Target: FlgO domain-containing protein from Chitinimonas.

Target sequence: MRHLLLVSAVLLCLCGCAQLRQAQQPPQPLAPELQTPLLRAPVDWGQLAKEAAARIVTRAAQVKDLTSRPIYVSEPSLPTPFARALRQYLQSRLTEQGLTVAQKRADGTLILDAEVQSIKMDAGLQVVVTTAIGNGSRFLFRSTDAYLVNQADVRLYDESLLPPPPAPPAPPTQTKRMNVTGVQ

Starting minibinder sequence: SEFERLVREFLRTEDPEEDLPLYRRMRRELRRAERAGDAEIARYYRNMLRIMRHLFPEEDLDD

Structure prediction before any mutation:
């Protein structure tokens, strides 16, 4: 009549099942670089920008400066069709999230750099998207992501197809001359 | 390639203390690619460095 001992043994067997909770560690997913997301069509650019803006808003909740100041979204250094569209989508998504988007750089604005580069990698053509906020003296956060792109869409992403940038202005040909006898 | 390795490092970290040494490493690799005449690799480094330089104050970029 000692069913209490049998019940205790069953409870110990259930505790043995608790050891399987250590084996419930999920199988390790494939490495993130093996699961690089694919931009299938330009409609995916809006979703990319939505996710990027959401990360900015999340970080703004942790850094008071981001919610109190207007944000200027920089023009991309490499203005592919994708990079130009991304800027416009980011401006819209930030506005939807309640942030103020400035039309010009000014004193007191934060600068959001949204930069894009295409790279030929082993897995194919990828775009690297960097978003960073700063004011030239301190950067507040950075996020960088990579996306596979369809090779058929290379004209939208490949900056080597852009016209060459204009040559920088030549430095003044006037050298600072000390041998003008030191007399101006 | 070394460029791909350095880009993957940049994707993996968001730490400013690691970004500056990575920028300096990429700048050295750009010079190496330019001396070797590897125009495609040099363009990749040049573009990445242009993007990354906005992450740092100007004084940190002087060497």
């Amino acid at each position: 009549m000692r069913h209490l001992l049998l019940v205790s043994a069953v409870l110990l067997c259930l505790c043995g099942c608790a050891q399987l909770r250590q084996a419930q560690q999920p199988p390790q997913p494939l490495a993130p670089e093996l699961q690089t997301p694919l931009l299938r069509a330009p409609v995916d650019w809006g979703q990319l920008a939505k996710e990027a803006a959401a990360r900015i808003v999340t970080r703004a909740a942790q850094v008071k400066d981001l919610t109190s100041r207007p944000i200027y979204v920089s023009e991309p250094s490499l203005p592919t069709p994708f990079a130009r569209a991304l800027r416009q989508y980011l401006q819209s998504r930030l506005t939807e999230q309640g942030l103020t988007v400035a039309q010009k750089r000014a004193d007191g604005t934060l600068i959001l750099d949204a930069e894009v580069q295409s790279i030929k990698m082993d897995a194919g053509l990828q775009v690297v998207v960097t978003t960073a906020i700063g004011n030239g003296s301190r950067f507040l956060f950075r996020s960088t992501d990579a996306y596979l792109v369809n090779q058929a869409d290379v004209r939208l992403y490949d900056e080597s197809l852009l016209p060459p940038p204009p040559a920088p202005p030549a430095p003044p040909t006037q050298t600072k001359r000390m041998n003008v006898t030191g007399v101006q | 390639s070394e460029f791909e390795r350095l880009v993957r490092e940049f994707l993996r970290t968001e730490d400013p203390e690691e970004d500056l040494p990575l920028y300096r490493r990429m700048r050295r690799e750009l010079r190496r690619a330019e001396r070797a005449g590897d125009a495609e690799i040099a363009r990749y480094y040049r573009n990445m460095l242009r993007i990354m330089r906005h992450l740092f104050p100007e004084e940190d970029l002087d060497d």

All structures and shifts in binding described here are computed predictions, with no measurement to confirm them.

## Round 1: N47->Y

N47->Y is predicted to be very harmful. On binder helix 3, N47 rests against target L78 and Q117 and hydrogen-bonds to target E159. The variant has no reliable placement, so it is only an inference that tyrosine is too bulky for this polar spot. The starting design remains the current lead.

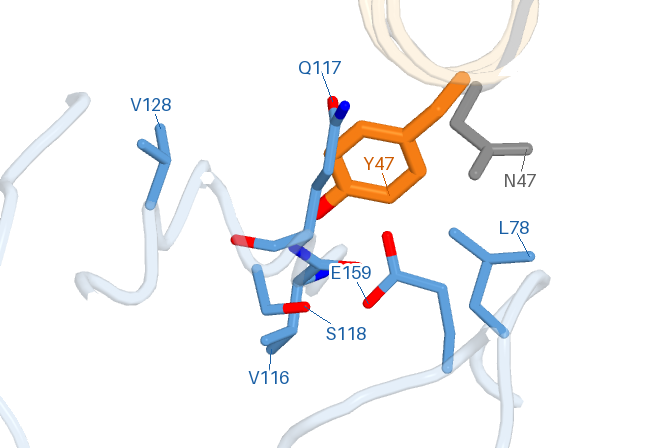
N47->Y laid onto the earlier pose, with the old side chain gray, the new one orange, and target residues including L78, Q117 and E159 blue. Here and below, any dashes link polar atoms that lie close in one sampled model; the description keeps to bonds found in a majority of the models.

## Round 2: R50->H

Also on helix 3, R50->H is predicted to be strongly harmful and is dropped. Arginine lies against target S77. Histidine may be too short to do so, though the modelled complex is too uncertain to tell.

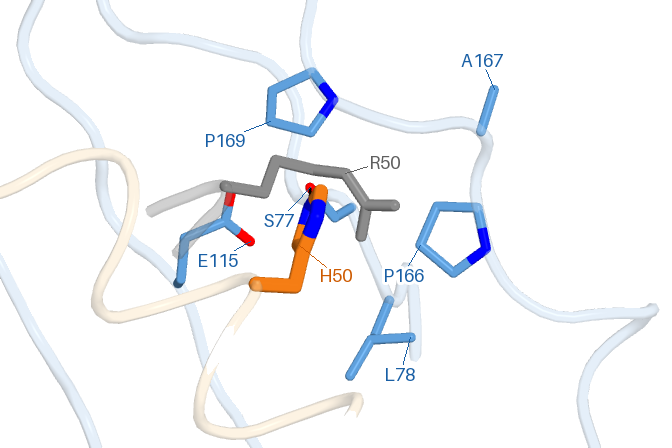
R50->H near target S77, L78 and E115.

## Round 3: L55->V

L55->V is predicted to be harmful, so leucine stays. It reaches from helix 3 to target R142. No dependable pose emerges for valine, which plausibly loses that reach and is less suited to a helix.

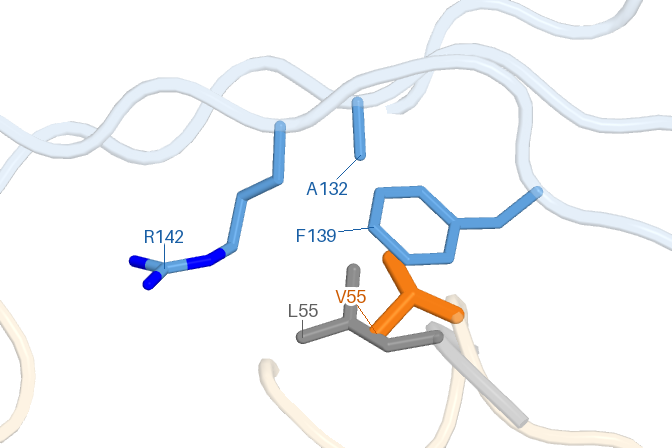
L55->V laid onto the earlier pose, beside target A132, F139 and R142.

## Round 4: E4->W + L55->K

Together, E4->W + L55->K are predicted to be very harmful, and neither is kept. On binder helix 1, E4 touches target M121 and hydrogen-bonds to the backbone of target D122, despite their shared negative charge. Tryptophan could disrupt that bond, while lysine would put a positive charge beside target R142. The variant's position is unclear, and either change could be responsible.

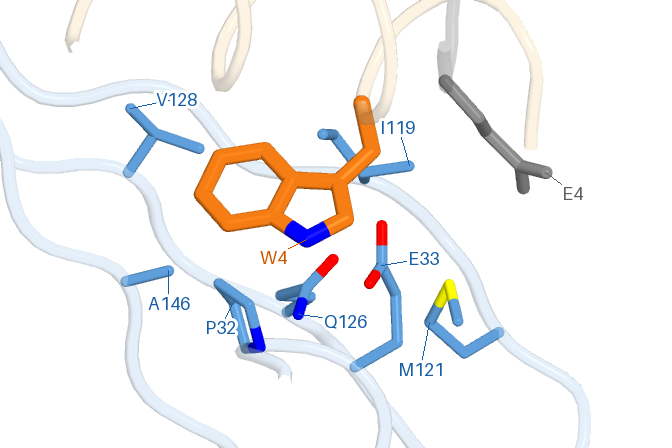
E4->W among target I119, M121 and V128.

## Round 5: D15->F + P57->A

The pair D15->F + P57->A is predicted to be harmful and is discarded. Both sit in binder loops: D15 has no consistent target partner, and P57 only grazes target S137. These contacts do not explain the loss, and the variant cannot be placed reliably.

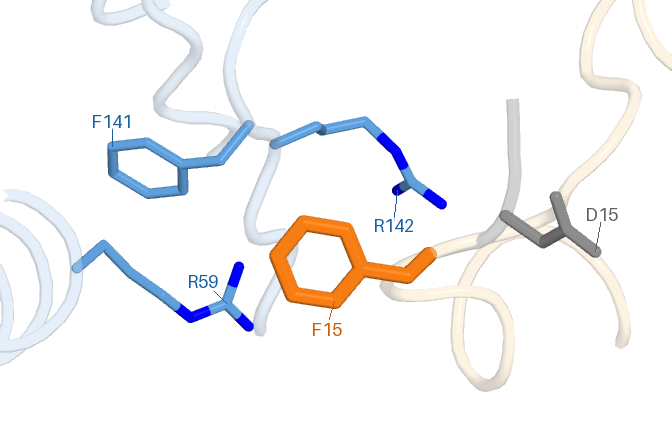
D15->F laid onto the earlier pose, near target R59, F141 and R142.

## Round 6: L11->I

L11->I is predicted to be helpful, and this variant becomes the current lead. On helix 1, leucine touches target T144, D145 and A146, whereas isoleucine touches only T144. Its branched shape may fit that strand better, but the contacts alone do not account for the gain.

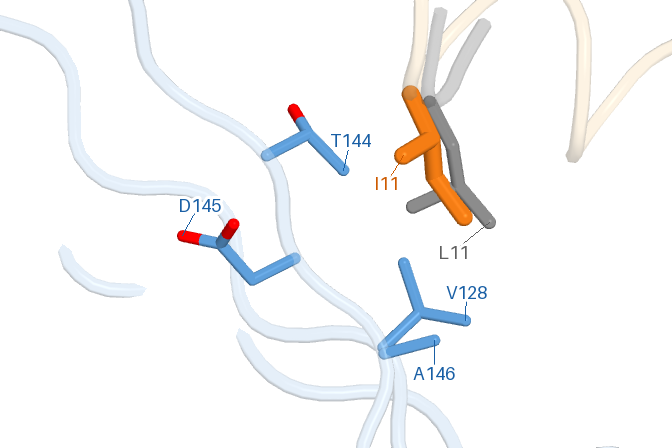
L11->I beside target T144, D145 and A146.

## Round 7: I11->A + D19->A

I11->A + D19->A is predicted to be severely harmful, leaving the current lead in place. Binder I11 sits on target T144, and D19 on binder helix 2 forms a salt bridge with target R142. Alanines would presumably give up both packing and charge pairing, but there is no trustworthy pose, and the two effects cannot be separated.

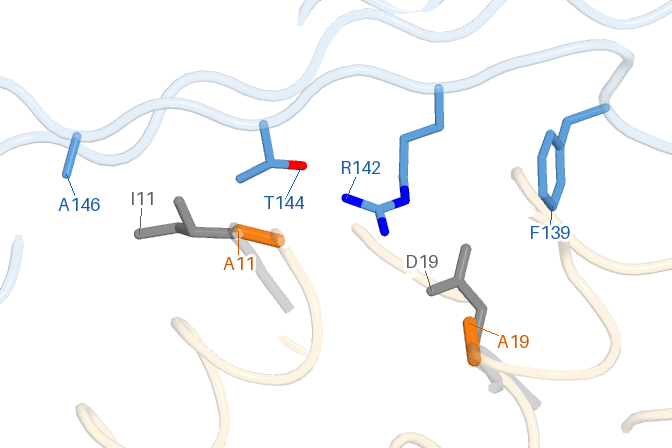
I11->A + D19->A laid onto the earlier pose, with target F139, R142 and T144.

## Round 8: H54->K

On helix 3, H54->K is predicted to be helpful and is carried forward with I11. Histidine simply rests on target D113. Lysine lies against both target D113 and E115 and forms salt bridges with them. A long, positively charged side chain likely suits this acidic patch better than a mostly neutral ring.

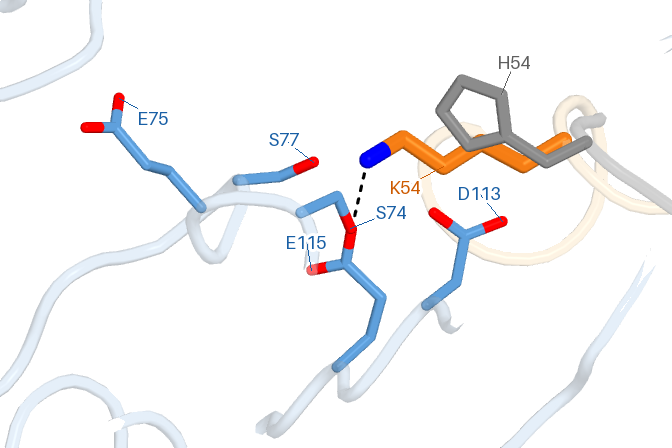
H54->K with target S74, E75, D113 and E115.

## Round 9: F3->L

F3->L is predicted to be harmless but brings no gain, so F3 stays. On helix 1, phenylalanine covers target I119 and M121, while leucine keeps only I119. That suggests the M121 contact is dispensable from this position.

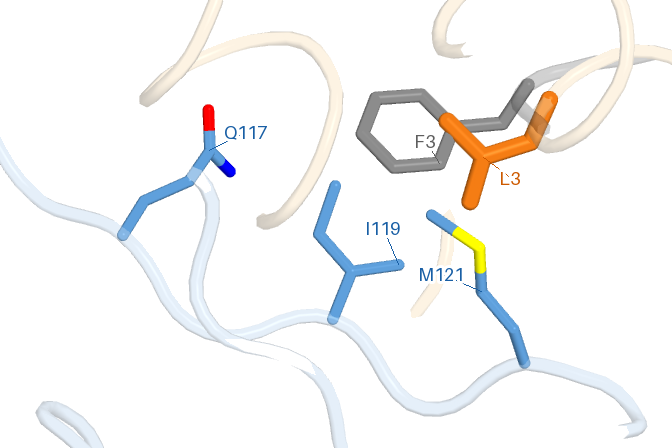
F3->L near target Q117, I119 and M121.

## Round 10: F10->Y

F10->Y is predicted to be neutral and is not adopted. Both rings extend from helix 1 onto target R142 and T144, and the binder backbone keeps its hydrogen bond to R142. Tyrosine adds a hydrogen bond to target T130, and binder R43 gains contact with target S160. The new bond may merely repay the cost of taking a hydroxyl out of water.

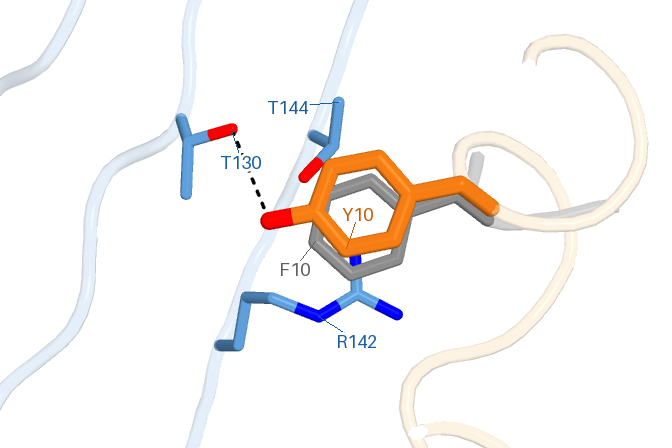
F10->Y beside target T130, R142 and T144.

## Round 11: F3->L + E4->D

The combination F3->L + E4->D is predicted to be harmless, without displacing the current lead. Leucine again loses target M121. Aspartate keeps glutamate's contact with M121 and adds contact with target D122, hydrogen-bonding to its backbone but bringing like charges close. Binder S1 also bonds to D122, and binder E40 and Y44 engage target K120, while binder R50 leaves target S77. The gains and losses appear to cancel.

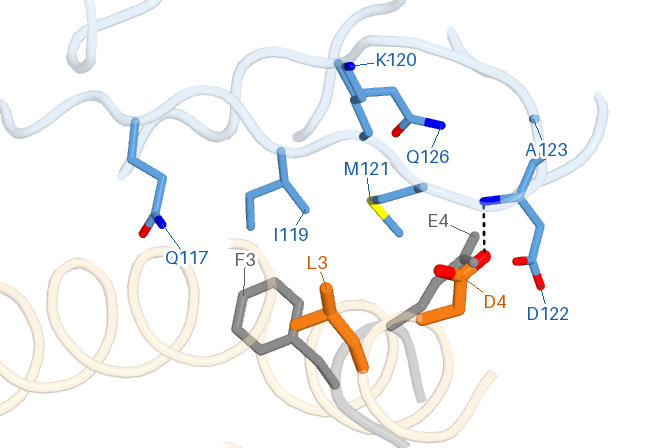
F3->L + E4->D with target I119, K120, M121 and D122.

## Round 12: V7->S

V7->S is predicted to be harmful, so valine is retained. In the current lead, this helix 1 residue packs against target V128, whereas serine only brushes target I119. A small polar side chain probably leaves this hydrophobic surface poorly covered.

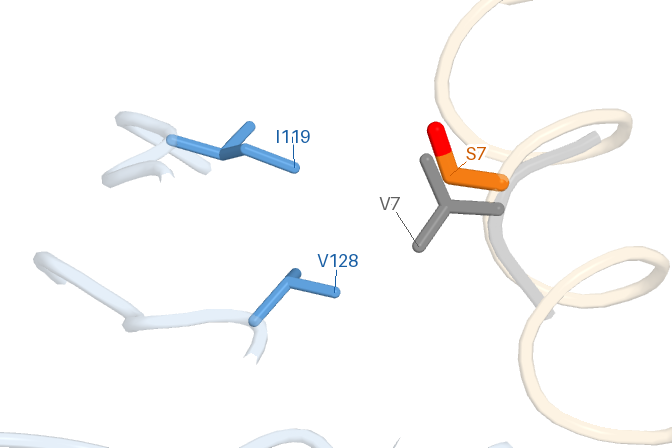
V7->S near target I119 and V128.

## Round 13: F10->W

F10->W is predicted to be neutral, and the current lead stands. Tryptophan preserves the backbone bond to target R142 and the packing against target R142 and T144, adding hydrogen bonds to target T130 and T144. Elsewhere, binder V7 gains target I119, but binder T13 loses a hydrogen bond to R142 and binder K54 stops packing against target D113. The site seems to tolerate a larger ring without rewarding it.

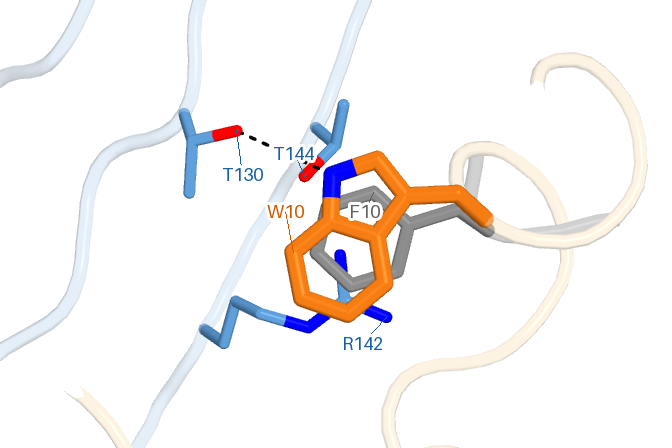
F10->W beside target T130, R142 and T144.

## Round 14: E4->D + F56->H

E4->D + F56->H is predicted to be helpful, and both join I11 and K54 in the current lead. Binder D4 still touches target M121, though it sits near the like charge of target D122. In the loop after helix 3, F56 has no lasting target contact, whereas histidine settles against target F139.

Binder V7 gains target I119, binder T13 trades a hydrogen bond to target R142 for packing, and binder E14 pairs backbone to backbone with R142. Binder M48 lets go of target Q117. The benefit may come from a closer fit around target F139 and R142, but neither change is tested alone, so the credit belongs to the pair.

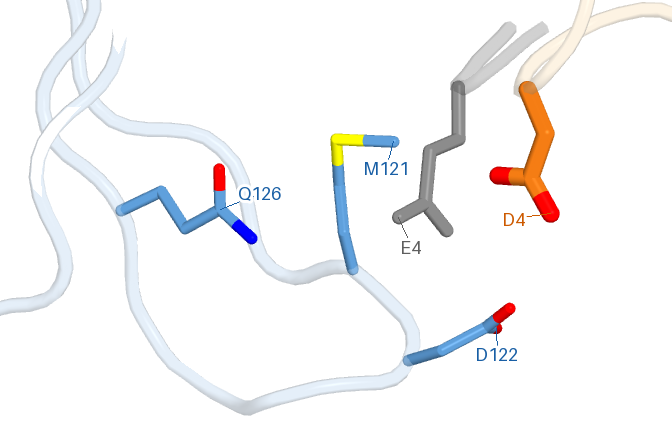
E4->D near target M121, D122 and Q126.

## Round 15: F3->L

On the updated lead, F3->L is again predicted to be harmless, with no advantage to carry forward. Either side chain contacts target I119. Binder S1 and D4 gain hydrogen bonds to target D122, perhaps offsetting the loss of binder E14's backbone bond to target R142, binder R43's salt bridge to target E159 and binder L55's contact with target A132.

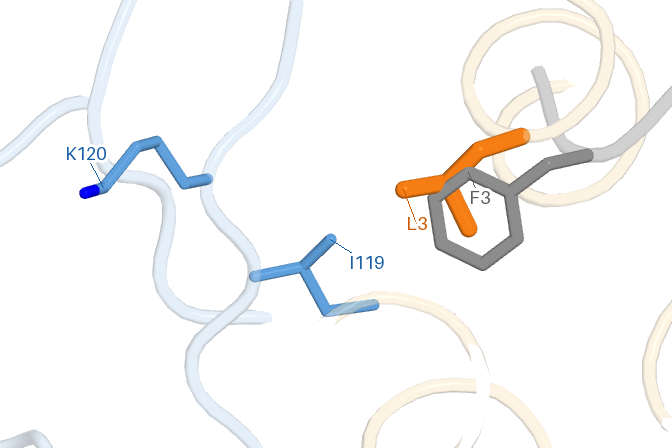
F3->L beside target I119 and K120.

## Round 16: I11->F

I11->F is predicted to be very harmful and is rejected. Where isoleucine touches only target T144, phenylalanine also reaches target T130 and R142, and the binder shifts. Binder F3 gains target Q117, but binder F10 loses T144 and binder D4 leaves target M121 and D122. The new ring likely competes for the surface that F10 occupies.

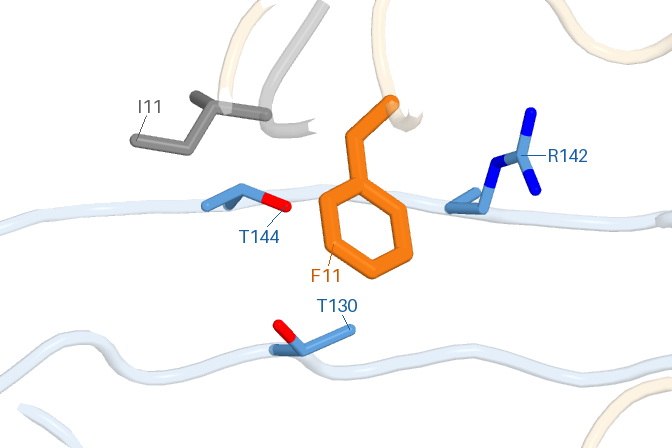
I11->F with the old binder laid onto the new pose, beside target T130, R142 and T144.

## Round 17: F10->Q

F10->Q is predicted to be strongly harmful, so phenylalanine stays. Glutamine only skims target R142 and T144, and the backbone bond to R142 disappears. Binder T13 and E14 also lose contacts with R142, as does binder V7 with target I119. New contacts from binder I11, E40 and Y44 do not compensate. Since phenylalanine, tyrosine and tryptophan fare alike, an aromatic ring is probably what matters here.

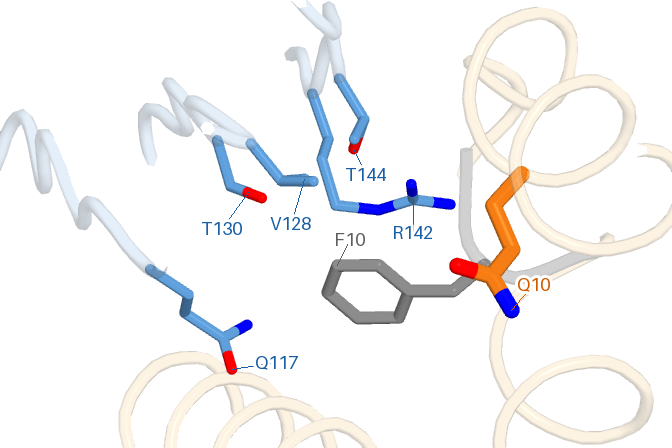
F10->Q among target T130, R142 and T144.

## The resulting design

The best design overall carries E4->D + L11->I + H54->K + F56->H. It is predicted to bind far better than the starting design, and its interface is modelled with confidence.

Final sequence: SEFDRLVREFIRTEDPEEDLPLYRRMRRELRRAERAGDAEIARYYRNMLRIMRKLHPEEDLDD

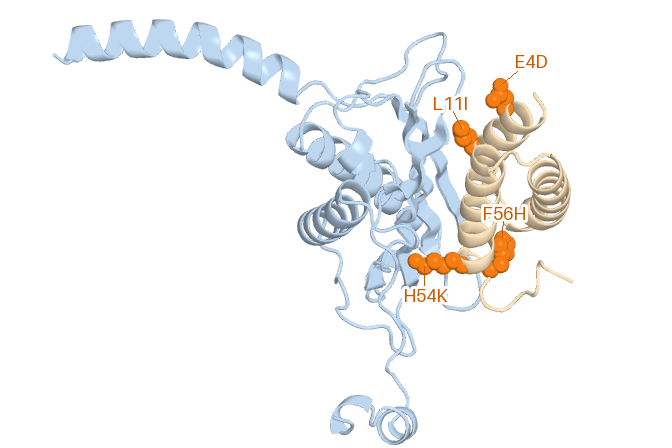
The whole final complex, with the target pale blue, the binder pale orange, and side chains that differ from the start as orange spheres.

## What this target wants from a binder

Along binder helix 1, the predictions favor hydrophobic side chains against the target's strands: phenylalanine or leucine at position 3 on target I119, valine at 7 near target I119 and V128, an aromatic ring at 10 over target R142 and T144, and isoleucine at 11 on T144. Target R142 also anchors the backbone of binder F10, T13 and E14, and pairs with acidic binder D19.

On helix 3, they favor lysine at 54 facing target D113 and E115, with binder N47, R50 and L55 retained. Binder D4 and H56, against target M121 and F139 respectively, are favored together.

The predictions argue against serine at binder position 7, glutamine at 10, bulky rings at 11 or 47, and the shorter histidine at 50 or valine at 55. They also disfavor the pairs E4->W + L55->K, D15->F + P57->A and I11->A + D19->A. Extra hydrogen bonds from position 10 bring no predicted gain.